# Designing a minibinder against ribosome-binding factor A

The starting design is a 68-residue, four-helix minibinder that lays its first helix across ribosome-binding factor A from Bacillota.

Starting binder: SKEEFLRAFQVFIDALIQRQMYGISRKEVEEILKRELGYNSVKEAMNFLRKYGDSPKDLVEAYKRALQ

Target: MPSHKIERITEDIHRELTAVFRELKDPRVQGLVSIVRVDVTNDLSYCTVYVSAMEGLDKAKTAVEGLKSAGGYIRRELGLRLKLRHVPVLLFHATDSIEYGANISRLLSDWKDGEEENGEEHDD

A model of the two together, with the target as the first chain:
Amino acid sequence: MPSHKIERITEDIHRELTAVFRELKDPRVQGLVSIVRVDVTNDLSYCTVYVSAMEGLDKAKTAVEGLKSAGGYIRRELGLRLKLRHVPVLLFHATDSIEYGANISRLLSDWKDGEEENGEEHDD
Amino acid sequence: SKEEFLRAFQVFIDALIQRQMYGISRKEVEEILKRELGYNSVKEAMNFLRKYGDSPKDLVEAYKRALQ
């Protein structure tokens, strides 16, 4: 079972990799391509990054090829941003986008409902 | 612009995924939007996105059109 330390570093890795992906110029990574899950081994040797795309699995697979091509750069940036002495090896995997598309709509709906609960005014 | 909308939508969706996965607060999502997009307030960022759609469906369709 993962420890509180592993849960924290998983969240940190997800956050920082998301930022690094936005800086990549490779056209294969462009578009709505998101990290949907991060799994880190307990010894911090490996980090599996699951990637999905709104356009579907073929686009996600293409994005993964671009991510693999930039793997050294991404790993270096991760280490610098999180100040890690031992940076895990990054394994990129494409995932099915059907749930991703439905999830995007649900995420947006949930956020809009929260605005109403907080009593904030609607946009004029 | 198209480019500004694509970037803003991407940043927003990624932040919402992290909120779903890790339980980050609404305030933390708002700070991500402000920081990554350079807005002075989250209301400003949300108002920008609403220019492209009033509903989740409309925003997704606007994004798909911008990618063409």

Along that helix, binder Phe9, Phe12, Ile13 and Leu16 meet a hydrophobic surface formed by target Leu32, Ile104, Leu107, Leu108 and Trp111. Binder Asp14, Gln18 and Tyr22 face the target helix carrying Thr10 through Arg22, and the other binder helices add flanking contacts. All structures and outcomes here are computed, with no laboratory measurement behind them.

Each mutant carries swaps in the parent sequence, the best binder design up to that point.

## 1. Lys57Ile, Tyr63Phe

Q: What do these swaps do to the predicted strength of the complex?

A: Nothing notable, so the parent sequence stays. On binder helix 4, position 57 makes no lasting target contact as either residue. Phe63 lacks the hydroxyl that bonded to the backbone of target Leu32, but its ring rests against target Gly31 and Leu32. That hydrogen bond appears dispensable.

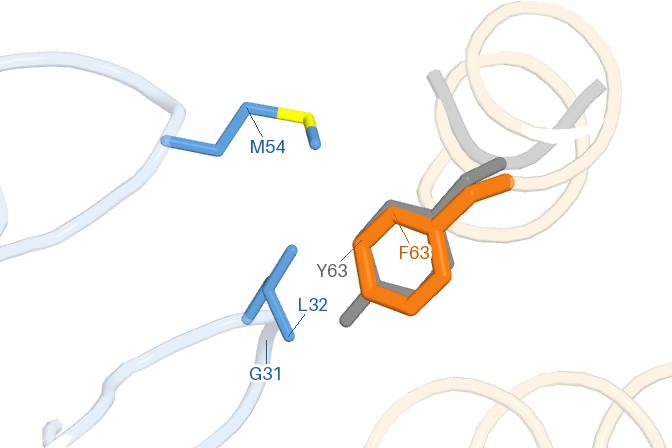
Tyr63Phe, with the old side chain gray, the new one orange, and target Gly31, Leu32 and Met54 blue. These views use one predicted model apiece and draw its polar contacts as dashes; the text follows the consensus of the predictions, so the two can differ.

## 2. Glu3Ala, Gln18Leu, Gln20Lys

Q: Up, down or flat: where does predicted binding go?

A: Down. The binder docks differently, moving position 18 from target His14 and Arg15 to Leu32 and Ser34. Binder Gln20 hydrogen-bonded to target Asn103 and leaned on Leu107, which Lys20 only grazes. Position 3 stays outside the interface. The rearrangement cannot be assigned to any one of these helix 1 swaps.

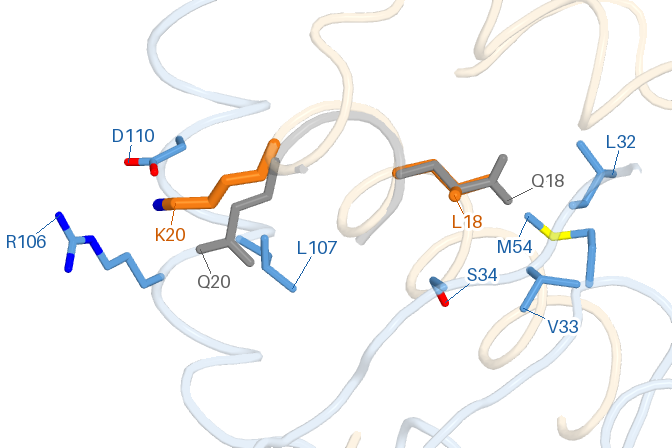
Gln18Leu and Gln20Lys near target Leu32, Ser34 and Leu107, with the parent overlaid on the mutant's pose.

## 3. Val11Asp, Val29Met

Q: Would this pair help or hurt the modelled interaction?

A: Hurt. Binder Asp11 turns a packing contact with target Arg22 into a salt bridge, and Met29 meets target Trp111 as valine did. Both look reasonable locally, but binder Gln10, Gln20 and Arg26 lose hydrogen bonds elsewhere. A new salt bridge does not guarantee a better interface overall.

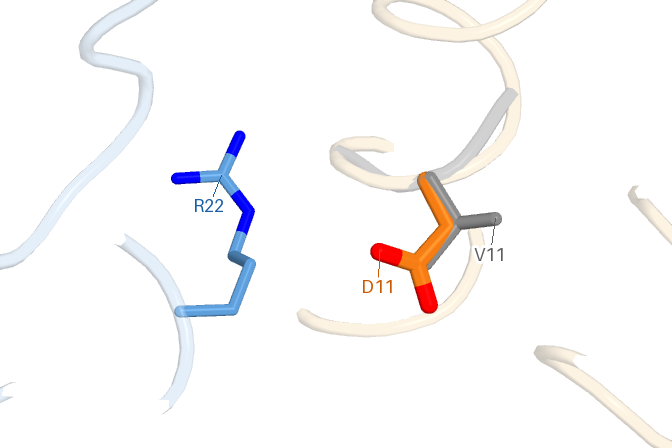
Val11Asp beside target Arg22.

## 4. Asp14Trp, Tyr22Gln, Glu36Tyr

Q: Is this mutant predicted to bind the target worse?

A: Yes, far worse, and it cannot be placed reliably. Binder Asp14 and Glu36 formed salt bridges with target Arg22, Asp14 also bonded to target Ser34, and binder Tyr22 lay against target Thr10, Glu11 and His14. Removing both acids and the ring probably strips away much of the grip on this target helix.

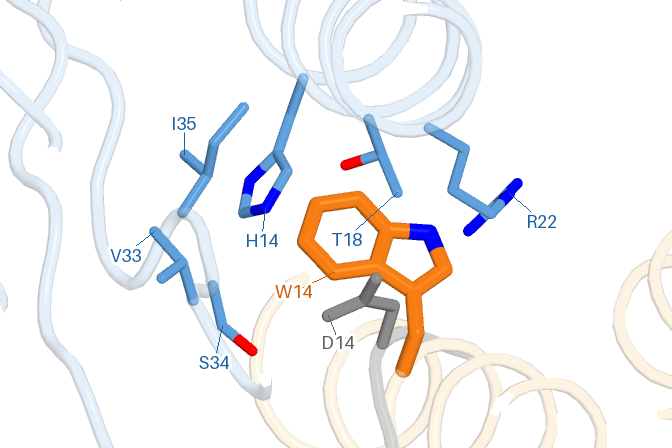
Asp14Trp, overlaid on the parent's pose, near target Thr18, Arg22 and Ser34.

## 5. Phe12Val, Leu16Lys

Q: How do these swaps change the complex's computed strength?

A: They weaken it. Both helix 1 positions keep contact with target Trp111 but lose Leu108, and as the binder shifts, its Arg26 leaves Trp111. A smaller side chain and a new charge probably cover this hydrophobic surface poorly, though their effects are not separated.

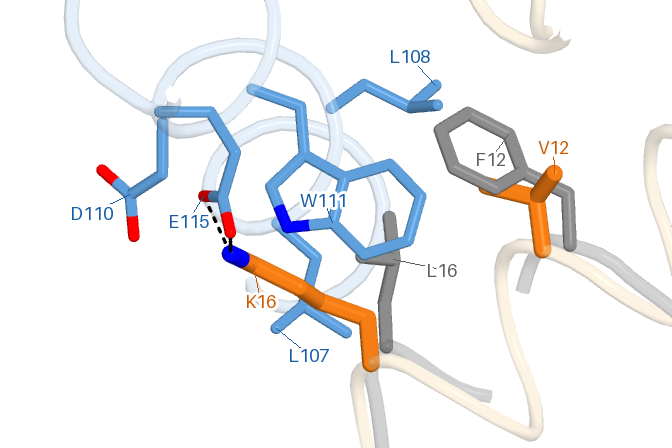
Leu16Lys and Phe12Val near target Leu107, Leu108 and Trp111.

## 6. Phe12Ile, Gln18Phe, Arg26Lys

Q: Does expected binding go up, go down or stay flat?

A: Sharply down, with no dependable docking arrangement. In the parent sequence, Phe12 covers target Leu108 and Trp111, Gln18 meets target His14 and Arg15, and Arg26 reaches target Trp111, Gly114 and Glu115. Disturbing contacts with both target helices may be too much, but there are no trustworthy new contacts to examine.

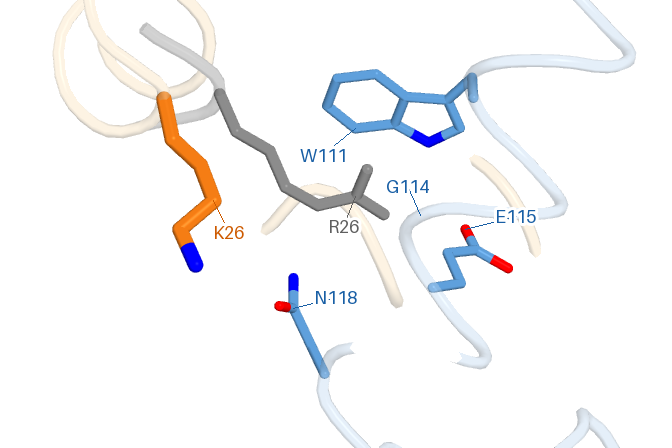
Arg26Lys, overlaid on the parent's pose, near target Trp111, Gly114 and Glu115.

## 7. Gln18Leu, Asn47Asp

Q: Are these swaps predicted to help or hurt the interaction?

A: Help, and this mutant becomes the parent sequence. Binder Leu18 lies against target His14 and Arg15 as glutamine did, while position 47 on helix 3 stays clear of the target. Binder Glu28 gains a salt bridge to target Arg15, and binder Glu36 loses its bridge to target Arg22.

Leucine may suit the histidine ring and arginine's hydrocarbon stem. It is not tested alone, however, and its presence in mutant 2 suggests that the accompanying swaps matter.

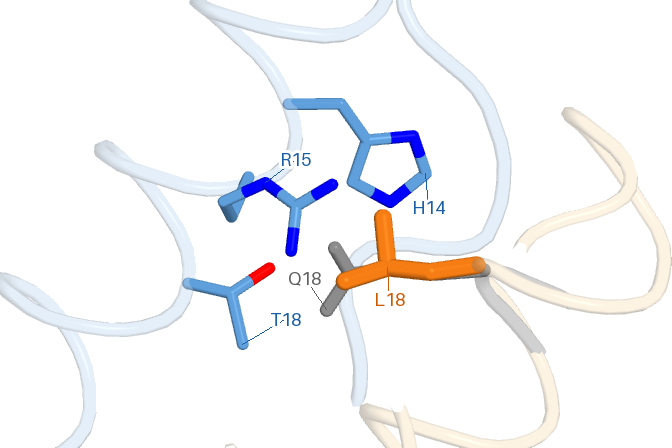
Gln18Leu beside target His14, Arg15 and Thr18.

## 8. Gln10Asn, Arg26Lys

Q: Should we expect this mutant to bind worse?

A: Yes, it is predicted to. The shorter binder Asn10 keeps a hydrogen bond to the backbone of target Gly31 but gives up packing against Arg22, Gly31 and Leu32. On helix 2, binder Lys26 still touches target Trp111, without arginine's backbone hydrogen bond or its contact with target Gly114. Either swap could contribute.

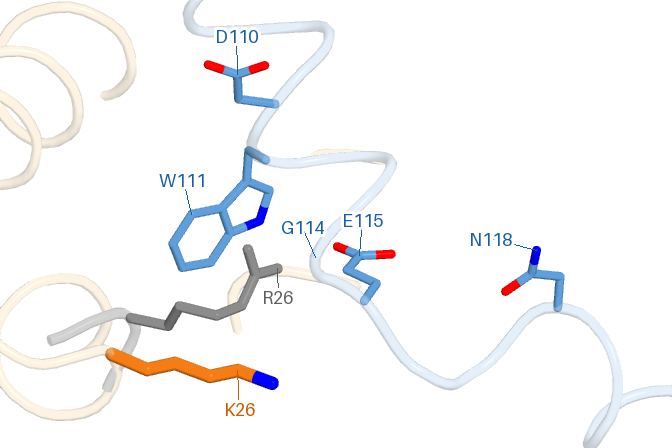
Arg26Lys near target Trp111, Gly114 and Glu115.

## 9. Leu16Ala, Tyr22Phe

Q: What happens to the modelled strength of the complex?

A: It falls greatly. Binder Ala16 still reaches target Leu107 but no longer Trp111. Binder Phe22 preserves the ring's packing, yet has no hydroxyl to bond with target His14. Binder Phe9 and Ile13 also leave target Leu108, suggesting that these trims loosen helix 1 more widely.

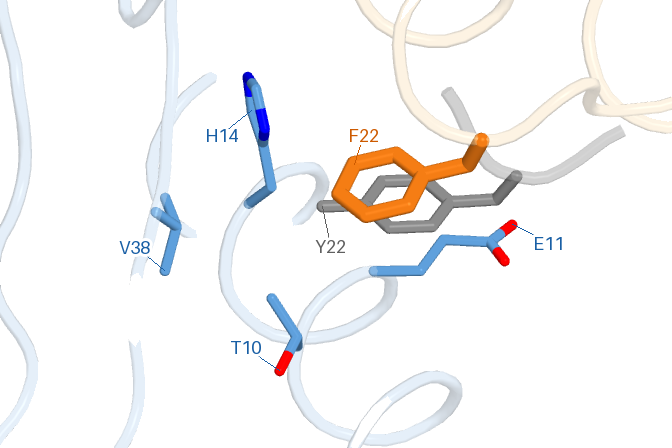
Tyr22Phe near target Thr10, Glu11 and His14.

## 10. Phe12Leu, Pro56Lys, Tyr63Glu

Q: Up, down or flat: how does computed binding respond?

A: Down, and the binder shifts. Its Leu12 keeps target Leu108 but loses Trp111. Lys56 abandons proline's contacts with target Leu108 and Ser109, while Glu63 leaves target Leu32 and merely brushes Glu55. Charged side chains probably substitute poorly for these helix 4 rings.

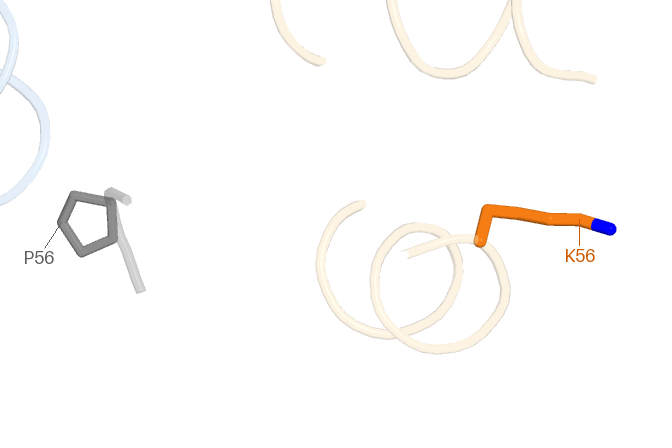
Pro56Lys, with the parent overlaid on the mutant's pose and no target residue near enough to draw.

## 11. Phe9Ser, Leu67Pro

Q: Would these swaps help or hurt predicted binding?

A: Hurt, badly, leaving the binder's placement uncertain. Binder Phe9 spanned target Leu32 and Leu108, a gap that small, polar serine is unlikely to fill. Binder Leu67 rested on target Glu55, and proline may distort the end of helix 4. Both explanations remain open.

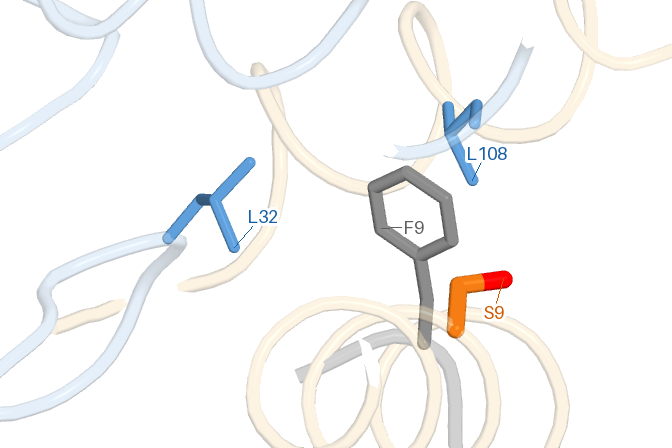
Phe9Ser, overlaid on the parent's pose, near target Leu32 and Leu108.

## 12. Gln10Asn, Phe12Met, Ile24Asn

Q: Does this mutant bind worse in the prediction?

A: No, far better, and it becomes the parent sequence. Binder Asn10 retains only target Arg22, Met12 retains target Trp111 but not Leu108, and loop residue 24 remains peripheral. On helix 2, binder Ile32 now meets target Arg15, and binder Arg35 forms a salt bridge with target Glu16, though it also nears the like-charged Arg15.

Flexible methionine and a more polar loop may let the binder settle differently. Still, binder Gln20 and Arg26 lose hydrogen bonds, so the contacts only partly explain the gain, and credit belongs to the combination.

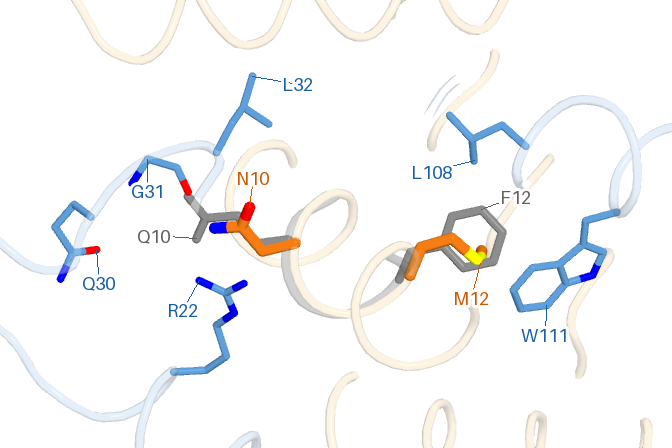
Gln10Asn and Phe12Met near target Arg22, Gly31, Leu108 and Trp111.

## 13. Asn10Lys, Met12Phe, Asn24Ile

Q: What do these swaps do to the complex's expected strength?

A: They weaken it greatly. The binder docks another way: position 10 leaves target Arg22 to bond with Ser52 and the Ala53 backbone, position 12 trades target Trp111 for Leu108, and position 24 loses its faint contact. Since Phe12 and Ile24 are reversions, only Lys10 distinguishes this binder from mutant 7, making it the likely cause of the new pose.

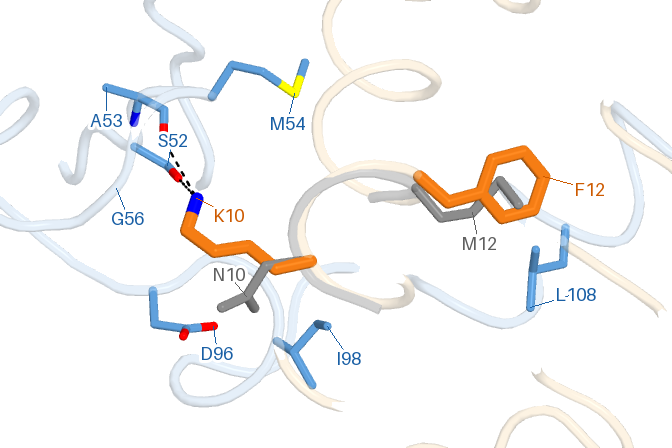
Asn10Lys and Met12Phe near target Ser52, Ala53 and Leu108, with the parent overlaid on the mutant's pose.

## 14. Glu36Ser, Val42Phe, Tyr63Arg

Q: Is modelled binding up, down or flat?

A: Far down. Binder Ser36 removes an acid near target Glu23, which should ease repulsion. But Phe42 keeps target Trp111 without valine's contact to Glu115, and Arg63 only skims target Gly31 and Leu32, where tyrosine packed and hydrogen-bonded. The binder shifts, perhaps from extra bulk at 42 or the missing ring at 63.

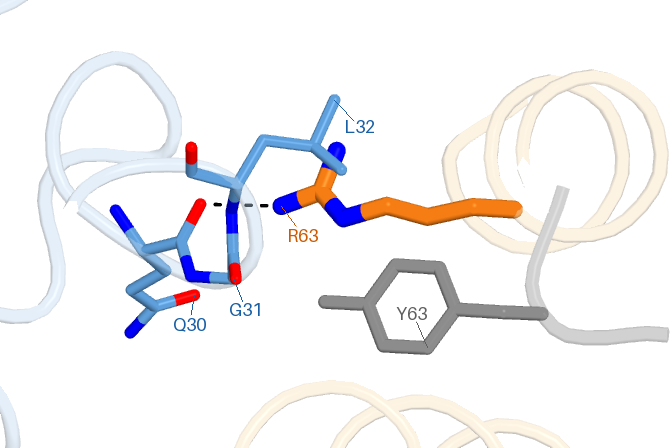
Tyr63Arg near target Gln30, Gly31 and Leu32.

## 15. Glu30Tyr, Arg50Lys, Lys57Ile

Q: Do these swaps help or hurt the computed interaction?

A: They hurt it greatly. Binder Tyr30 gains a contact with target Trp111, and position 57 remains uninvolved. On helix 3, binder Arg50 lay against target Lys112 and formed a salt bridge with Glu115, which Lys50 scarcely reaches. Arginine's length may matter beyond its charge, although Tyr30 could also be responsible.

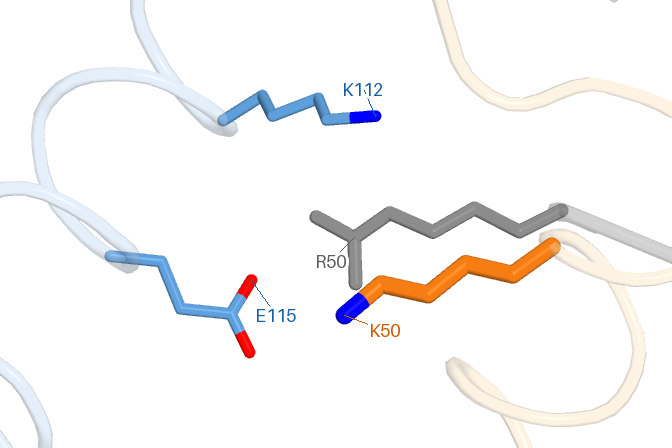
Arg50Lys near target Lys112 and Glu115.

## 16. Asn10Ser, Arg19Val, Leu59Tyr

Q: Is this mutant expected to bind worse?

A: Yes, far worse in the model. Binder Ser10 retains little of asparagine's contact with target Arg22, Val19 engages target Trp111 more than arginine did, and position 59 still only brushes target Leu108. Binder Ile32 loses target Arg15. These modest changes do not clearly explain such a large drop.

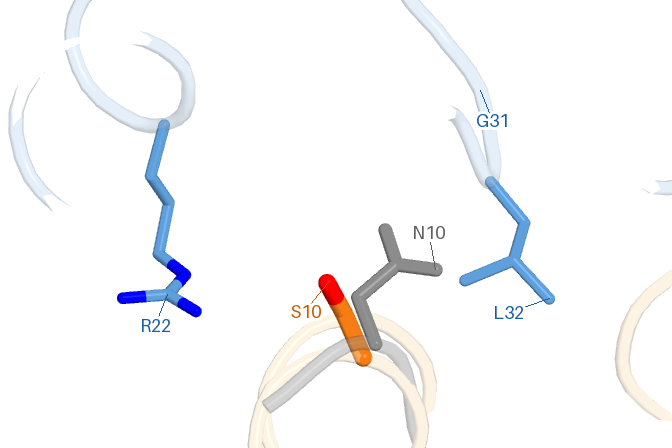
Asn10Ser near target Arg22, Gly31 and Leu32.

## 17. Leu16Glu, Glu36Asp, Lys43Thr

Q: How does the predicted strength of the complex change?

A: It drops steeply. Binder Leu16 nestled among target Leu107, Leu108 and Trp111. Glutamate there hydrogen-bonds to Trp111, but loses Leu108 and approaches the like-charged target Asp110. Binder positions 36 and 43 drift from target Glu23 and Glu115, respectively. Charge in the hydrophobic patch is the likeliest cause, echoing mutant 5.

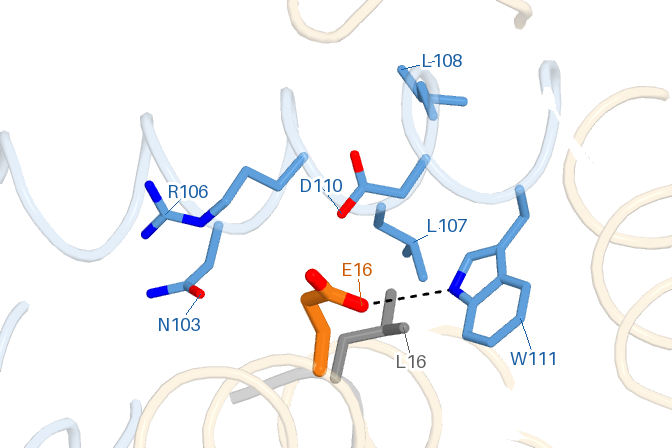
Leu16Glu near target Leu107, Leu108, Asp110 and Trp111.

## 18. Met12Val, Leu16Asn, Tyr22Gly

Q: Up, down or flat: what is predicted for binding?

A: Far down. Binder Val12 still meets target Trp111, but polar Asn16 loses target Leu108, and Gly22 gives up all of tyrosine's contacts with target Thr10, Glu11 and His14. As in mutant 9, changing positions 16 and 22 together probably loosens the hold on both target helices.

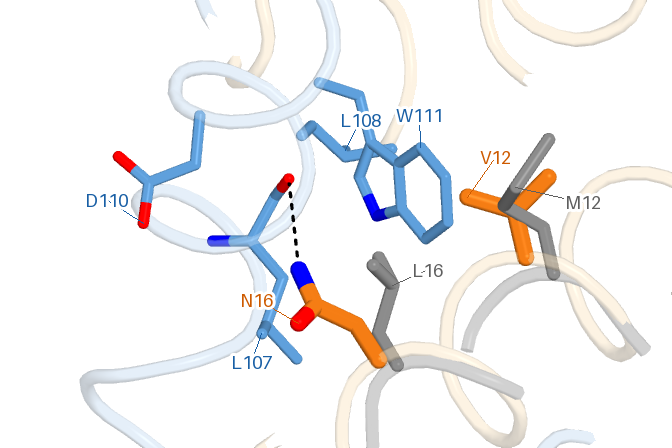
Leu16Asn and Met12Val near target Leu107, Leu108 and Trp111.

## What this target wants from a binder

The best design is mutant 12, predicted to bind far better than the start. It carries Gln18Leu and Asn47Asp from mutant 7, plus Gln10Asn, Phe12Met and Ile24Asn.

Final binder: SKEEFLRAFNVMIDALILRQMYGNSRKEVEEILKRELGYNSVKEAMDFLRKYGDSPKDLVEAYKRALQ

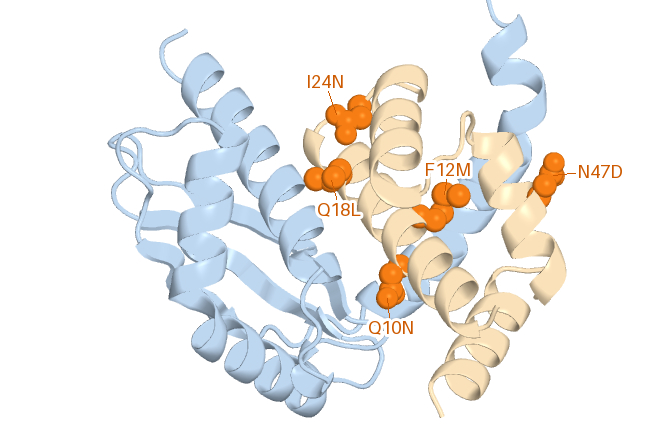
The final complex, with the target pale blue, the binder pale orange and side chains that differ from the start as orange spheres.

The predictions favor a hydrophobic face on helix 1, with binder Phe9, Met12, Ile13 and Leu16 covering target Leu32, Ile104, Leu107, Leu108 and Trp111. Toward the other target helix, they favor an acid at binder position 14 and asparagine at 10 beside target Arg22, leucine at 18 against target His14 and Arg15, and tyrosine at 22 bonding to His14. Around this core, they favor binder Arg50 paired with target Glu115, binder Pro56 against target Leu108, and an aromatic ring at 63 on target Gly31 and Leu32, where the hydroxyl appears optional.

They disfavor mutants with a charged, polar or very small residue at binder position 16, those that remove the rings at 9, 22 or 63, and those with lysine at 10, 26 or 50. Because every mutant combines swaps, each single-position preference is an inference, and the best supported is keeping leucine at 16.